The target is a nuclear transport factor 2 family protein.

Target sequence: MNSPGDVRPARSARLTAVGVDHVRLSYHYLDAGDVEGYGSLLDENIEVAQPGSVHGNGRAEVLRSHGSPDRTPVRHRIHKIVADGDSVVALGRLVRGPGTRVELDFVDHFTISPEGMLLSCRRYFHTDPR

Starting minibinder sequence: MTREEAREEMIAIFEEQREAVLRRLRELGYGPEDPDNPEERRKRLRQFRRRMRDLLKMRFGDDFDEFKGLFAPYFN

Structure prediction before any mutation:
Amino acid sequence: MNSPGDVRPARSARLTAVGVDHVRLSYHYLDAGDVEGYGSLLDENIEVAQPGSVHGNGRAEVLRSHGSPDRTPVRHRIHKIVADGDSVVALGRLVRGPGTRVELDFVDHFTISPEGMLLSCRRYFHTDPR
Amino acid sequence: MTREEAREEMIAIFEEQREAVLRRLRELGYGPEDPDNPEERRKRLRQFRRRMRDLLKMRFGDDFDEFKGLFAPYFN
């Protein structure tokens, strides 16, 4: 006899909360150019993808793709985060330097490892089809 | 949420995250009993401590200094 109404224990909810914290930290680290901090959030087997390129499998490859920093720092302005289980979705805008227009609206879908690390990130861009 | 409840939750997060880091270090051969690369173990623990400090600042803001002493044992 199993319990069909088994609500995940406080541990599960806590893991989701840690995942959200780590997602927010990842944007802080990226915006600050803190490659070591960003790398510390990545699961060893992280997969990162976005339109137009494959950004890598594994922490080392992902970090290598974050090479020389842009002269004008890219910043993430996060509007909202929604999370459920091991999925975290962040809605935001990429903003380049003072006086520049907002570059792109984006949505990032993260999955969180059992240890609370970033296991995957897929970025979707909002673009005007015309 | 009360101040004490927020403290208890953060302690629980630190404990769970610390155990996850230690378990991962052991899986990679960087455990305390037989470390293959003690510099890599030190690096990963430093990264963990810094990450937790930043998480405290993000959650507690101006109250960070008040809480950091409470969490000092987790920064070893």

All structures and effects on binding described here are computed predictions, not laboratory measurements.

## Variant 1: along helix 1

The binder receives E16L, Q17M and L28P. Its E16 forms a salt bridge with target R14, Q17 touches target V18 and hydrogen-bonds to the E115 backbone, and L28 grazes target E44. In simulations of the complex, this variant binds far less favorably than its parent, the starting sequence.

L16 rests against target R11 and R14, and M17 against target V18 and H22. These contacts probably cannot repay the lost polar bonds, and proline may also distort the helix.

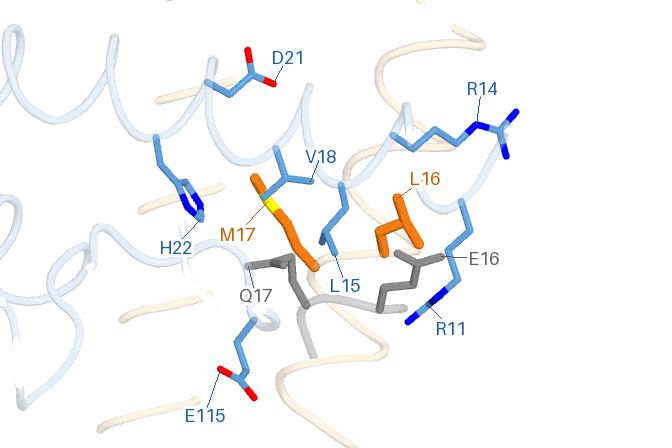
E16L and Q17M near target R14, V18 and E115, with old side chains gray, new ones orange and target residues blue. The close-ups each come from a single predicted structure, whose polar contacts are dashed; the text counts only contacts that most of the models share.

## Variant 2: removing charges

E16M, R24M and R50V replace binder residues that pair with target R14, E44 and D34, respectively. After these mutations, the binder is predicted to lose affinity.

M16 lies against target R14, L15 and V18, but M24 only brushes target R59 and V50 has no steady partner. Nonpolar side chains seem poor substitutes for this set of salt bridges.

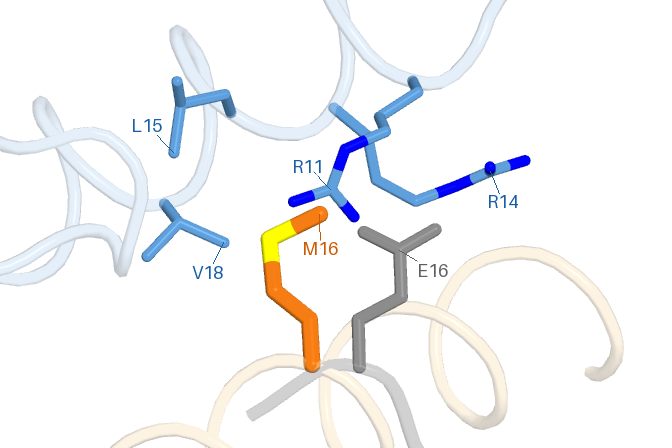
E16M beside target R14, L15 and V18.

## Variant 3: positions 54 and 58

D54R replaces the binder's hydrogen-bond partner for target Y29, and M58L alters a side chain lying across target D21, R24 and L25. According to the structural model, the pair greatly decreases binding.

The variant cannot be placed reliably, so its contacts are unknown. Arginine cannot accept a hydrogen bond as aspartate does, and branched leucine may fit less well than flexible methionine.

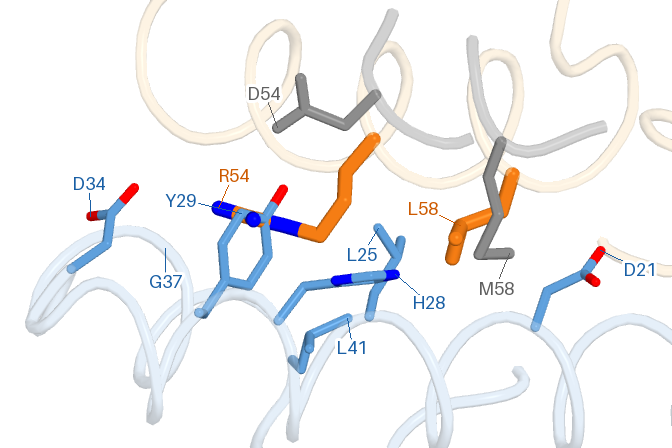
D54R and M58L, overlaid on the parent's pose, near target D21, L25 and Y29.

## Variant 4: aromatic side chains

I13W enlarges a binder residue touching target R14 and V18, while R50Y removes the charge facing target D34. The simulated variant binds far less favorably than the parent sequence.

No dependable binding geometry emerges. Crowding by tryptophan and loss of the salt bridge are both plausible causes.

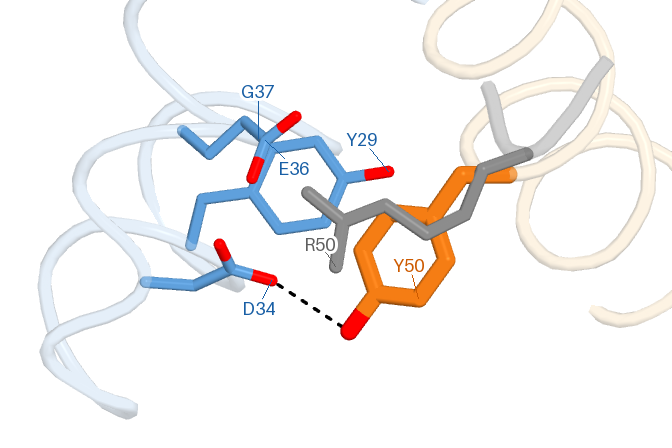
R50Y near target Y29 and D34.

## Variant 5: polar substitutions

V21H, Q47E and R50K come together. Binder V21 has no steady contact, Q47 hydrogen-bonds to target E36 and touches S40, and R50 pairs with target D34. The binder is predicted to gain greatly in affinity, and this variant becomes the parent sequence.

K50 keeps the salt bridge and also leans on target Y29, E47 still touches target S40, and H21 finds no partner. Binder Q17 gains a hydrogen bond to target H22, and binder E19 a salt bridge to target R14. Lysine may suit a site offering both an acid and an aromatic ring, but no mutation can be credited alone.

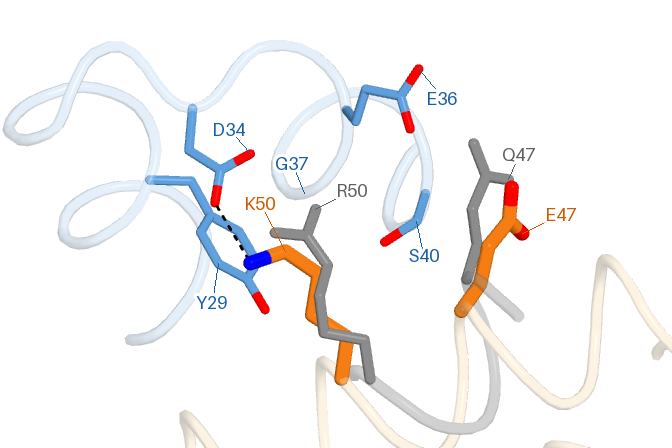
R50K and Q47E near target Y29, D34, E36 and S40.

## Variant 6: helices 1 and 3

H21V, F64Y and A72D alter binder positions with no lasting target contact. According to the model, they sharply decrease binding.

The new residues make no steady contact either, so the interface offers no explanation. Histidine 21 may matter indirectly, or the helix 3 mutations may disturb the fold.

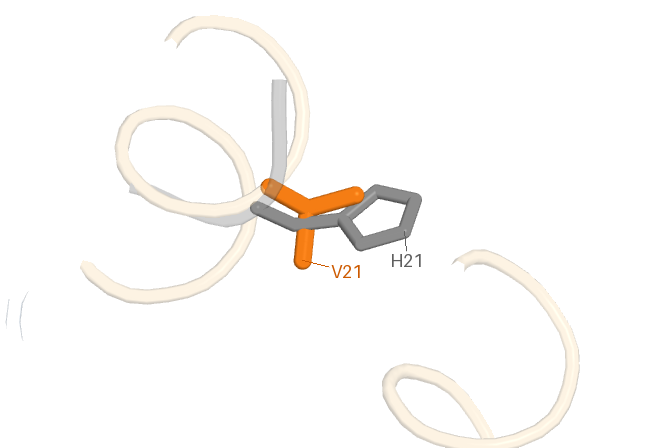
H21V, with no target residue close enough to draw.

## Variant 7: positions 47 and 51

E47D shortens a binder residue touching target S40. R51F replaces an arginine that lies against target L25 and L41 and hydrogen-bonds to the side chain and backbone of S40. In simulations, the variant binds much less favorably.

F51 meets target L25, Y29 and L41 but makes no hydrogen bonds, and D47 loses contact. The site appears to need reach and polar bonding as well as nonpolar packing.

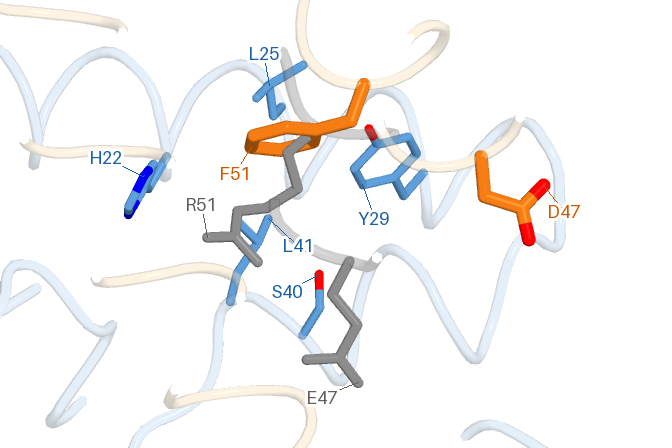
R51F and E47D near target L25, Y29, S40 and L41.

## Variant 8: positions 16 and 50

E16I changes a binder residue that now only skims target R14, A17 and V18, while K50Y replaces the lysine engaging target Y29 and D34. A loss in affinity is expected after these mutations.

I16 grazes target R14 and L15, and Y50 scarcely reaches target Y29. The missing salt bridge to D34 is a likely contributor, consistent with the earlier uncharged replacements at position 50.

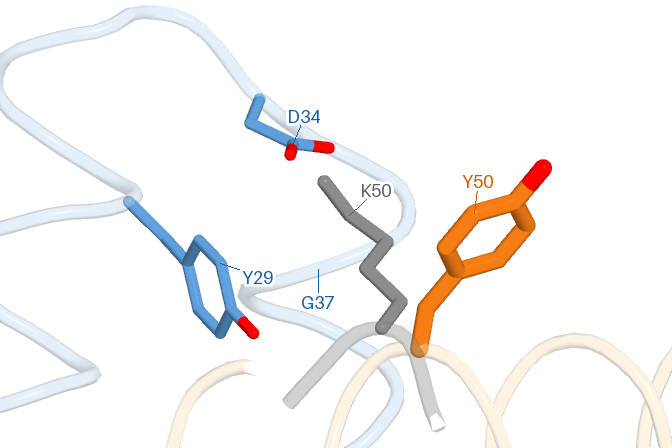
K50Y beside target Y29, D34 and G37.

## Variant 9: added acids

P38E, G69D and P73E replace binder residues that have no steady target partner. According to the model, binding is essentially unaffected, and the parent sequence is retained.

None of the new acids engages the target, which may be why they are tolerated.

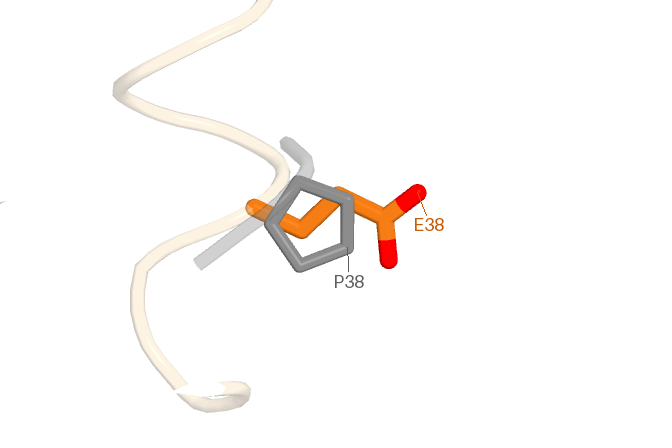
P38E, with no target residue within drawing range.

## Variant 10: charge on helix 2

K50A, R51E and D54E alter the binder's partners for target D34, S40 and Y29, respectively. The modelled variant binds far less favorably than the parent sequence.

Its placement is uncertain. Removing two positive charges and adding a negative one probably suits this helix poorly, given the nearby target acids D34 and E36.

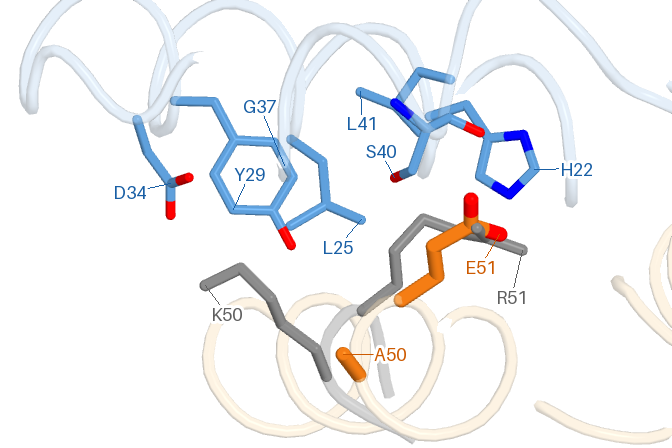
R51E and K50A, overlaid on the parent's pose, near target D34, S40 and L41.

## Variant 11: neighbors 50 and 51

K50R and R51Y replace the binder lysine at target Y29 and D34 and the arginine bonded to target S40. The binder is predicted to suffer a large loss in affinity.

The binder shifts. R50 still pairs with target D34, while Y51 touches target H22, S40, L41 and M117 without hydrogen bonding. As with phenylalanine, a ring seems unable to replace arginine 51, although losing the lysine may also count.

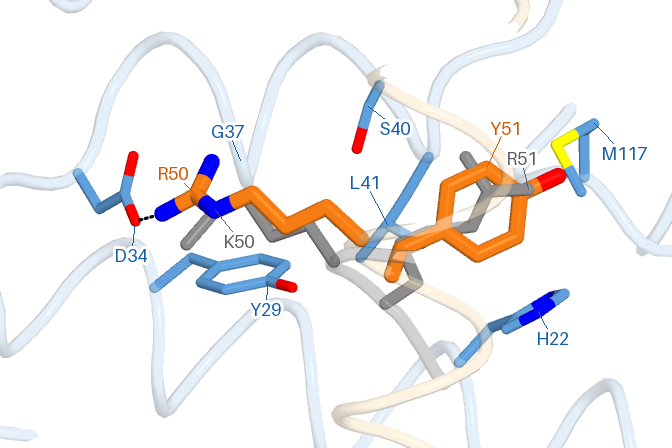
R51Y and K50R near target H22, D34, S40 and M117.

## Variant 12: positions 55 and 74

L55R puts a charge where binder leucine meets target D21 and L25, and Y74F changes a residue without steady contact. According to the model, binding decreases greatly.

R55 hydrogen-bonds to target H22 and touches L25 instead of pairing with D21, while F74 remains unengaged. The binder moves and its E19 loses target R14, suggesting that arginine fits here only at a cost elsewhere.

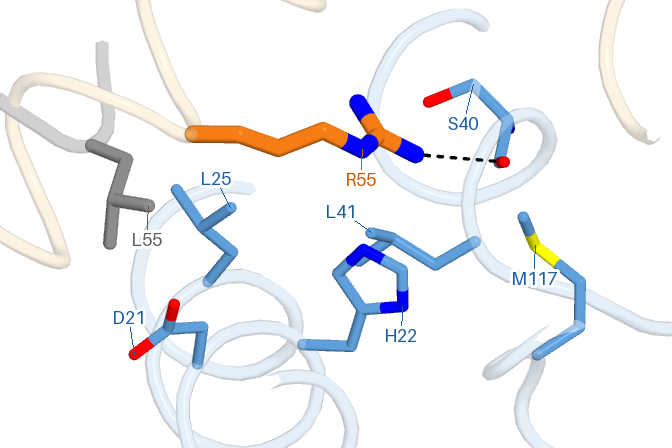
L55R among target D21, H22 and L25.

## Variant 13: positions 23, 27 and 54

The mutations are R23A, E27N and D54W. Binder R23 hydrogen-bonds to the target P114 backbone, E27 sits against the like-charged target E115, and D54 bonds to target Y29. In simulations, this variant binds far less favorably.

No reliable arrangement is found. A bulky ring in place of the small hydrogen-bond acceptor at 54 is a plausible cause, though the helix 1 mutations may share responsibility.

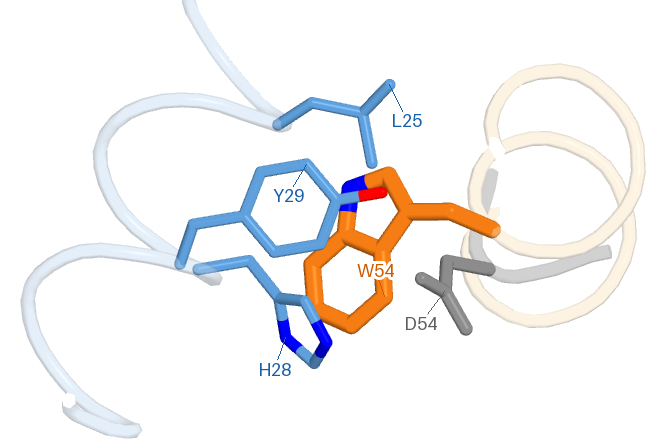
D54W, overlaid on the parent's pose, near target L25, H28 and Y29.

## Variant 14: similar side chains

Of the binder residues changed by E15Q, R24K and L70I, only R24 steadily contacts the target, pairing with E44 and touching E115 and M117. Predicted affinity is about level with that of the parent sequence, which stays in place.

K24 keeps these partners and adds a salt bridge to target D43, while Q15 and I70 remain unengaged. Either basic residue appears to serve this acidic loop.

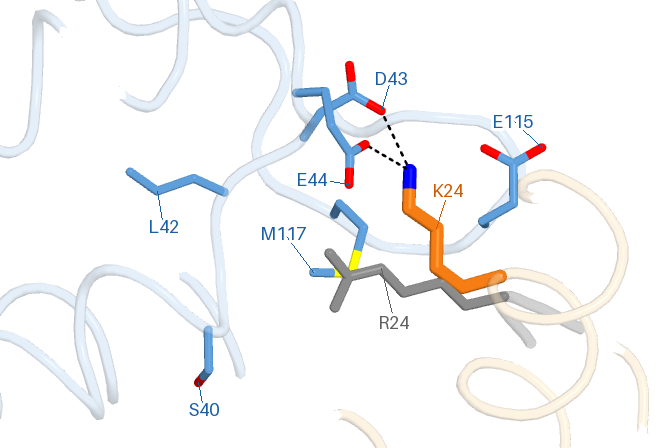
R24K near target D43, E44, E115 and M117.

## Variant 15: two acids replaced

E19Q neutralizes the binder's partner for target R8 and R14, and D54L replaces its partner for target Y29. The model indicates a steep decrease in binding.

The new contacts cannot be assigned with confidence. Leucine is close to aspartate in shape, so polarity may matter at 54, but the lost charge at 19 could also explain the result.

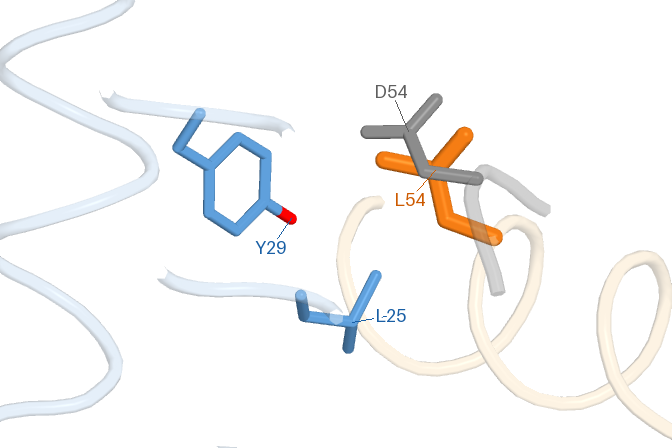
D54L beside target L25 and Y29.

## Variant 16: positions 2 and 22

T2D and L22E alter a loop residue and a helix 1 residue of the binder, neither in steady target contact. The simulated variant binds about as favorably as the parent sequence and is not carried forward.

Both acids stay clear of the target, which probably explains their lack of effect.

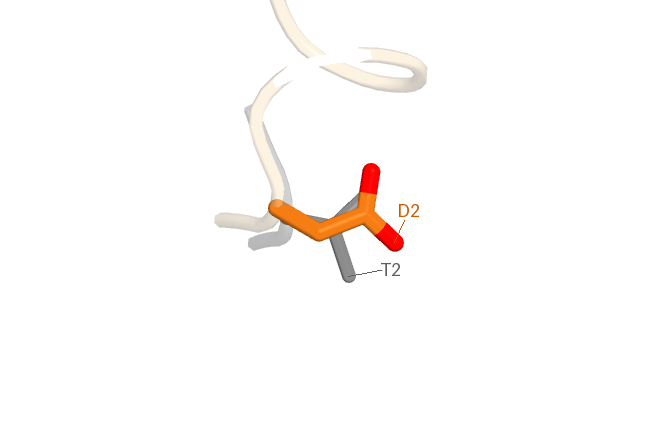
T2D, with no target residue near enough to show.

## Variant 17: positions 24, 27 and 59

R24K, E27D and R59D change binder residues that meet target E44, E115 and D21, respectively. After these mutations, a large loss in affinity is expected.

The complex has no trustworthy geometry. Since R24K is tolerated in variant 14, suspicion falls on the others, especially R59D, which would turn a salt bridge with target D21 into repulsion.

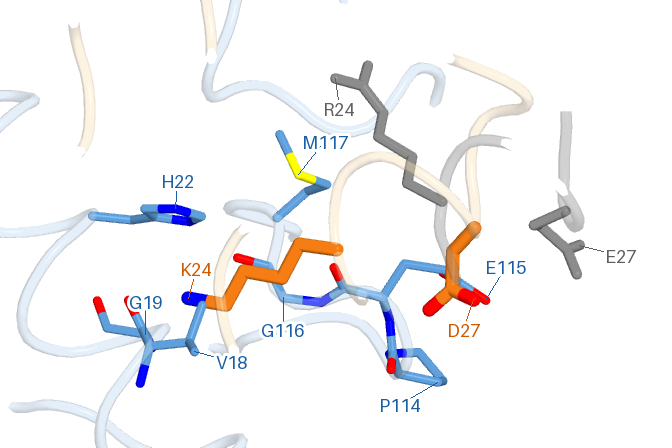
R24K and E27D, overlaid on the parent's pose, near target P114, E115 and M117.

## Variant 18: two arginines replaced

R18L and R49A remove binder arginines that have no steady target contact. According to the structural model, they increase binding, and both are kept.

Neither new residue engages the target, but the binder shifts. Its E9, A12 and I13 now meet target R14, while its E19 releases R14 and its Q17 releases target H22. The benefit seems indirect, and the contacts do not reveal how either mutation produces it.

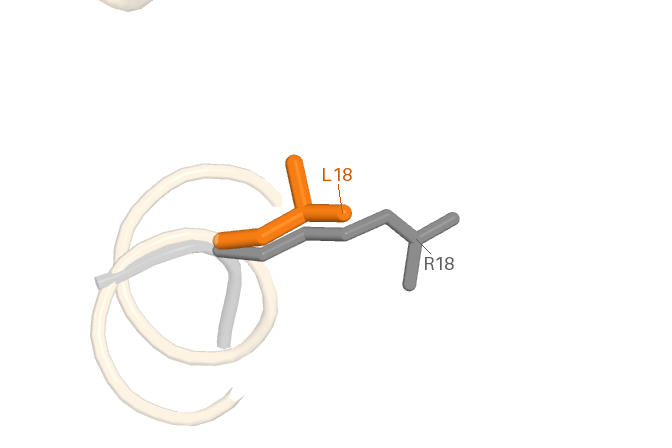
R18L, with the old binder overlaid on the new pose and no target residue close enough to draw.

## What the predictions favor

The best design carries R18L, V21H, Q47E, R49A and R50K. It is predicted to bind far better than the starting sequence, through a confidently modelled interface.

Final sequence: MTREEAREEMIAIFEEQLEAHLRRLRELGYGPEDPDNPEERRKRLREFAKRMRDLLKMRFGDDFDEFKGLFAPYFN

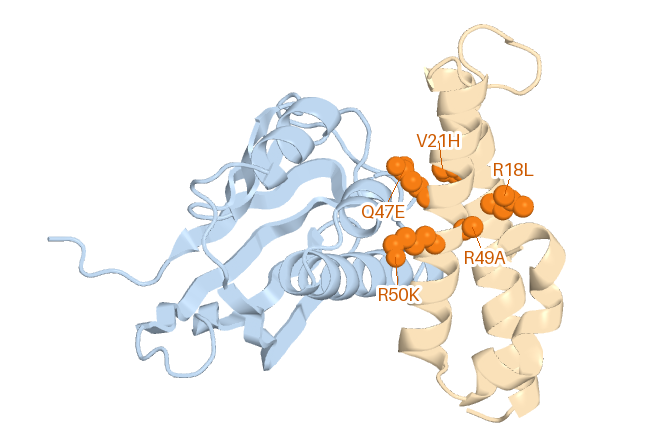
The final complex, with the target pale blue, the binder pale orange and side chains that differ from the start as orange spheres.

Because every variant combines mutations, preferences at single positions are inferences. On binder helix 2, the predictions favor lysine at 50 for target D34 and Y29, arginine at 51 to hydrogen-bond with target H22 and S40, and aspartate at 54 for target Y29. Nonpolar L55 and M58 cover the target helix around D21 and L25. Salt bridges flank this core, from binder E47 to target R59 and from binder R59 to target D21.

On helix 1, the favored design surrounds target R14 with acids at 9 and 16 and nonpolar residues at 12 and 13. Its Q17 bonds to the target E115 backbone, and a basic residue at 24 faces target D43 and E44.

The predictions disfavor trading these salt bridges for nonpolar contacts, placing aromatic rings at 50 or 51, replacing aspartate 54, putting arginine at 55, and reversing the charge at 51 or 59. Positions outside the interface often accept acids, but mutations there can also move predicted binding in either direction.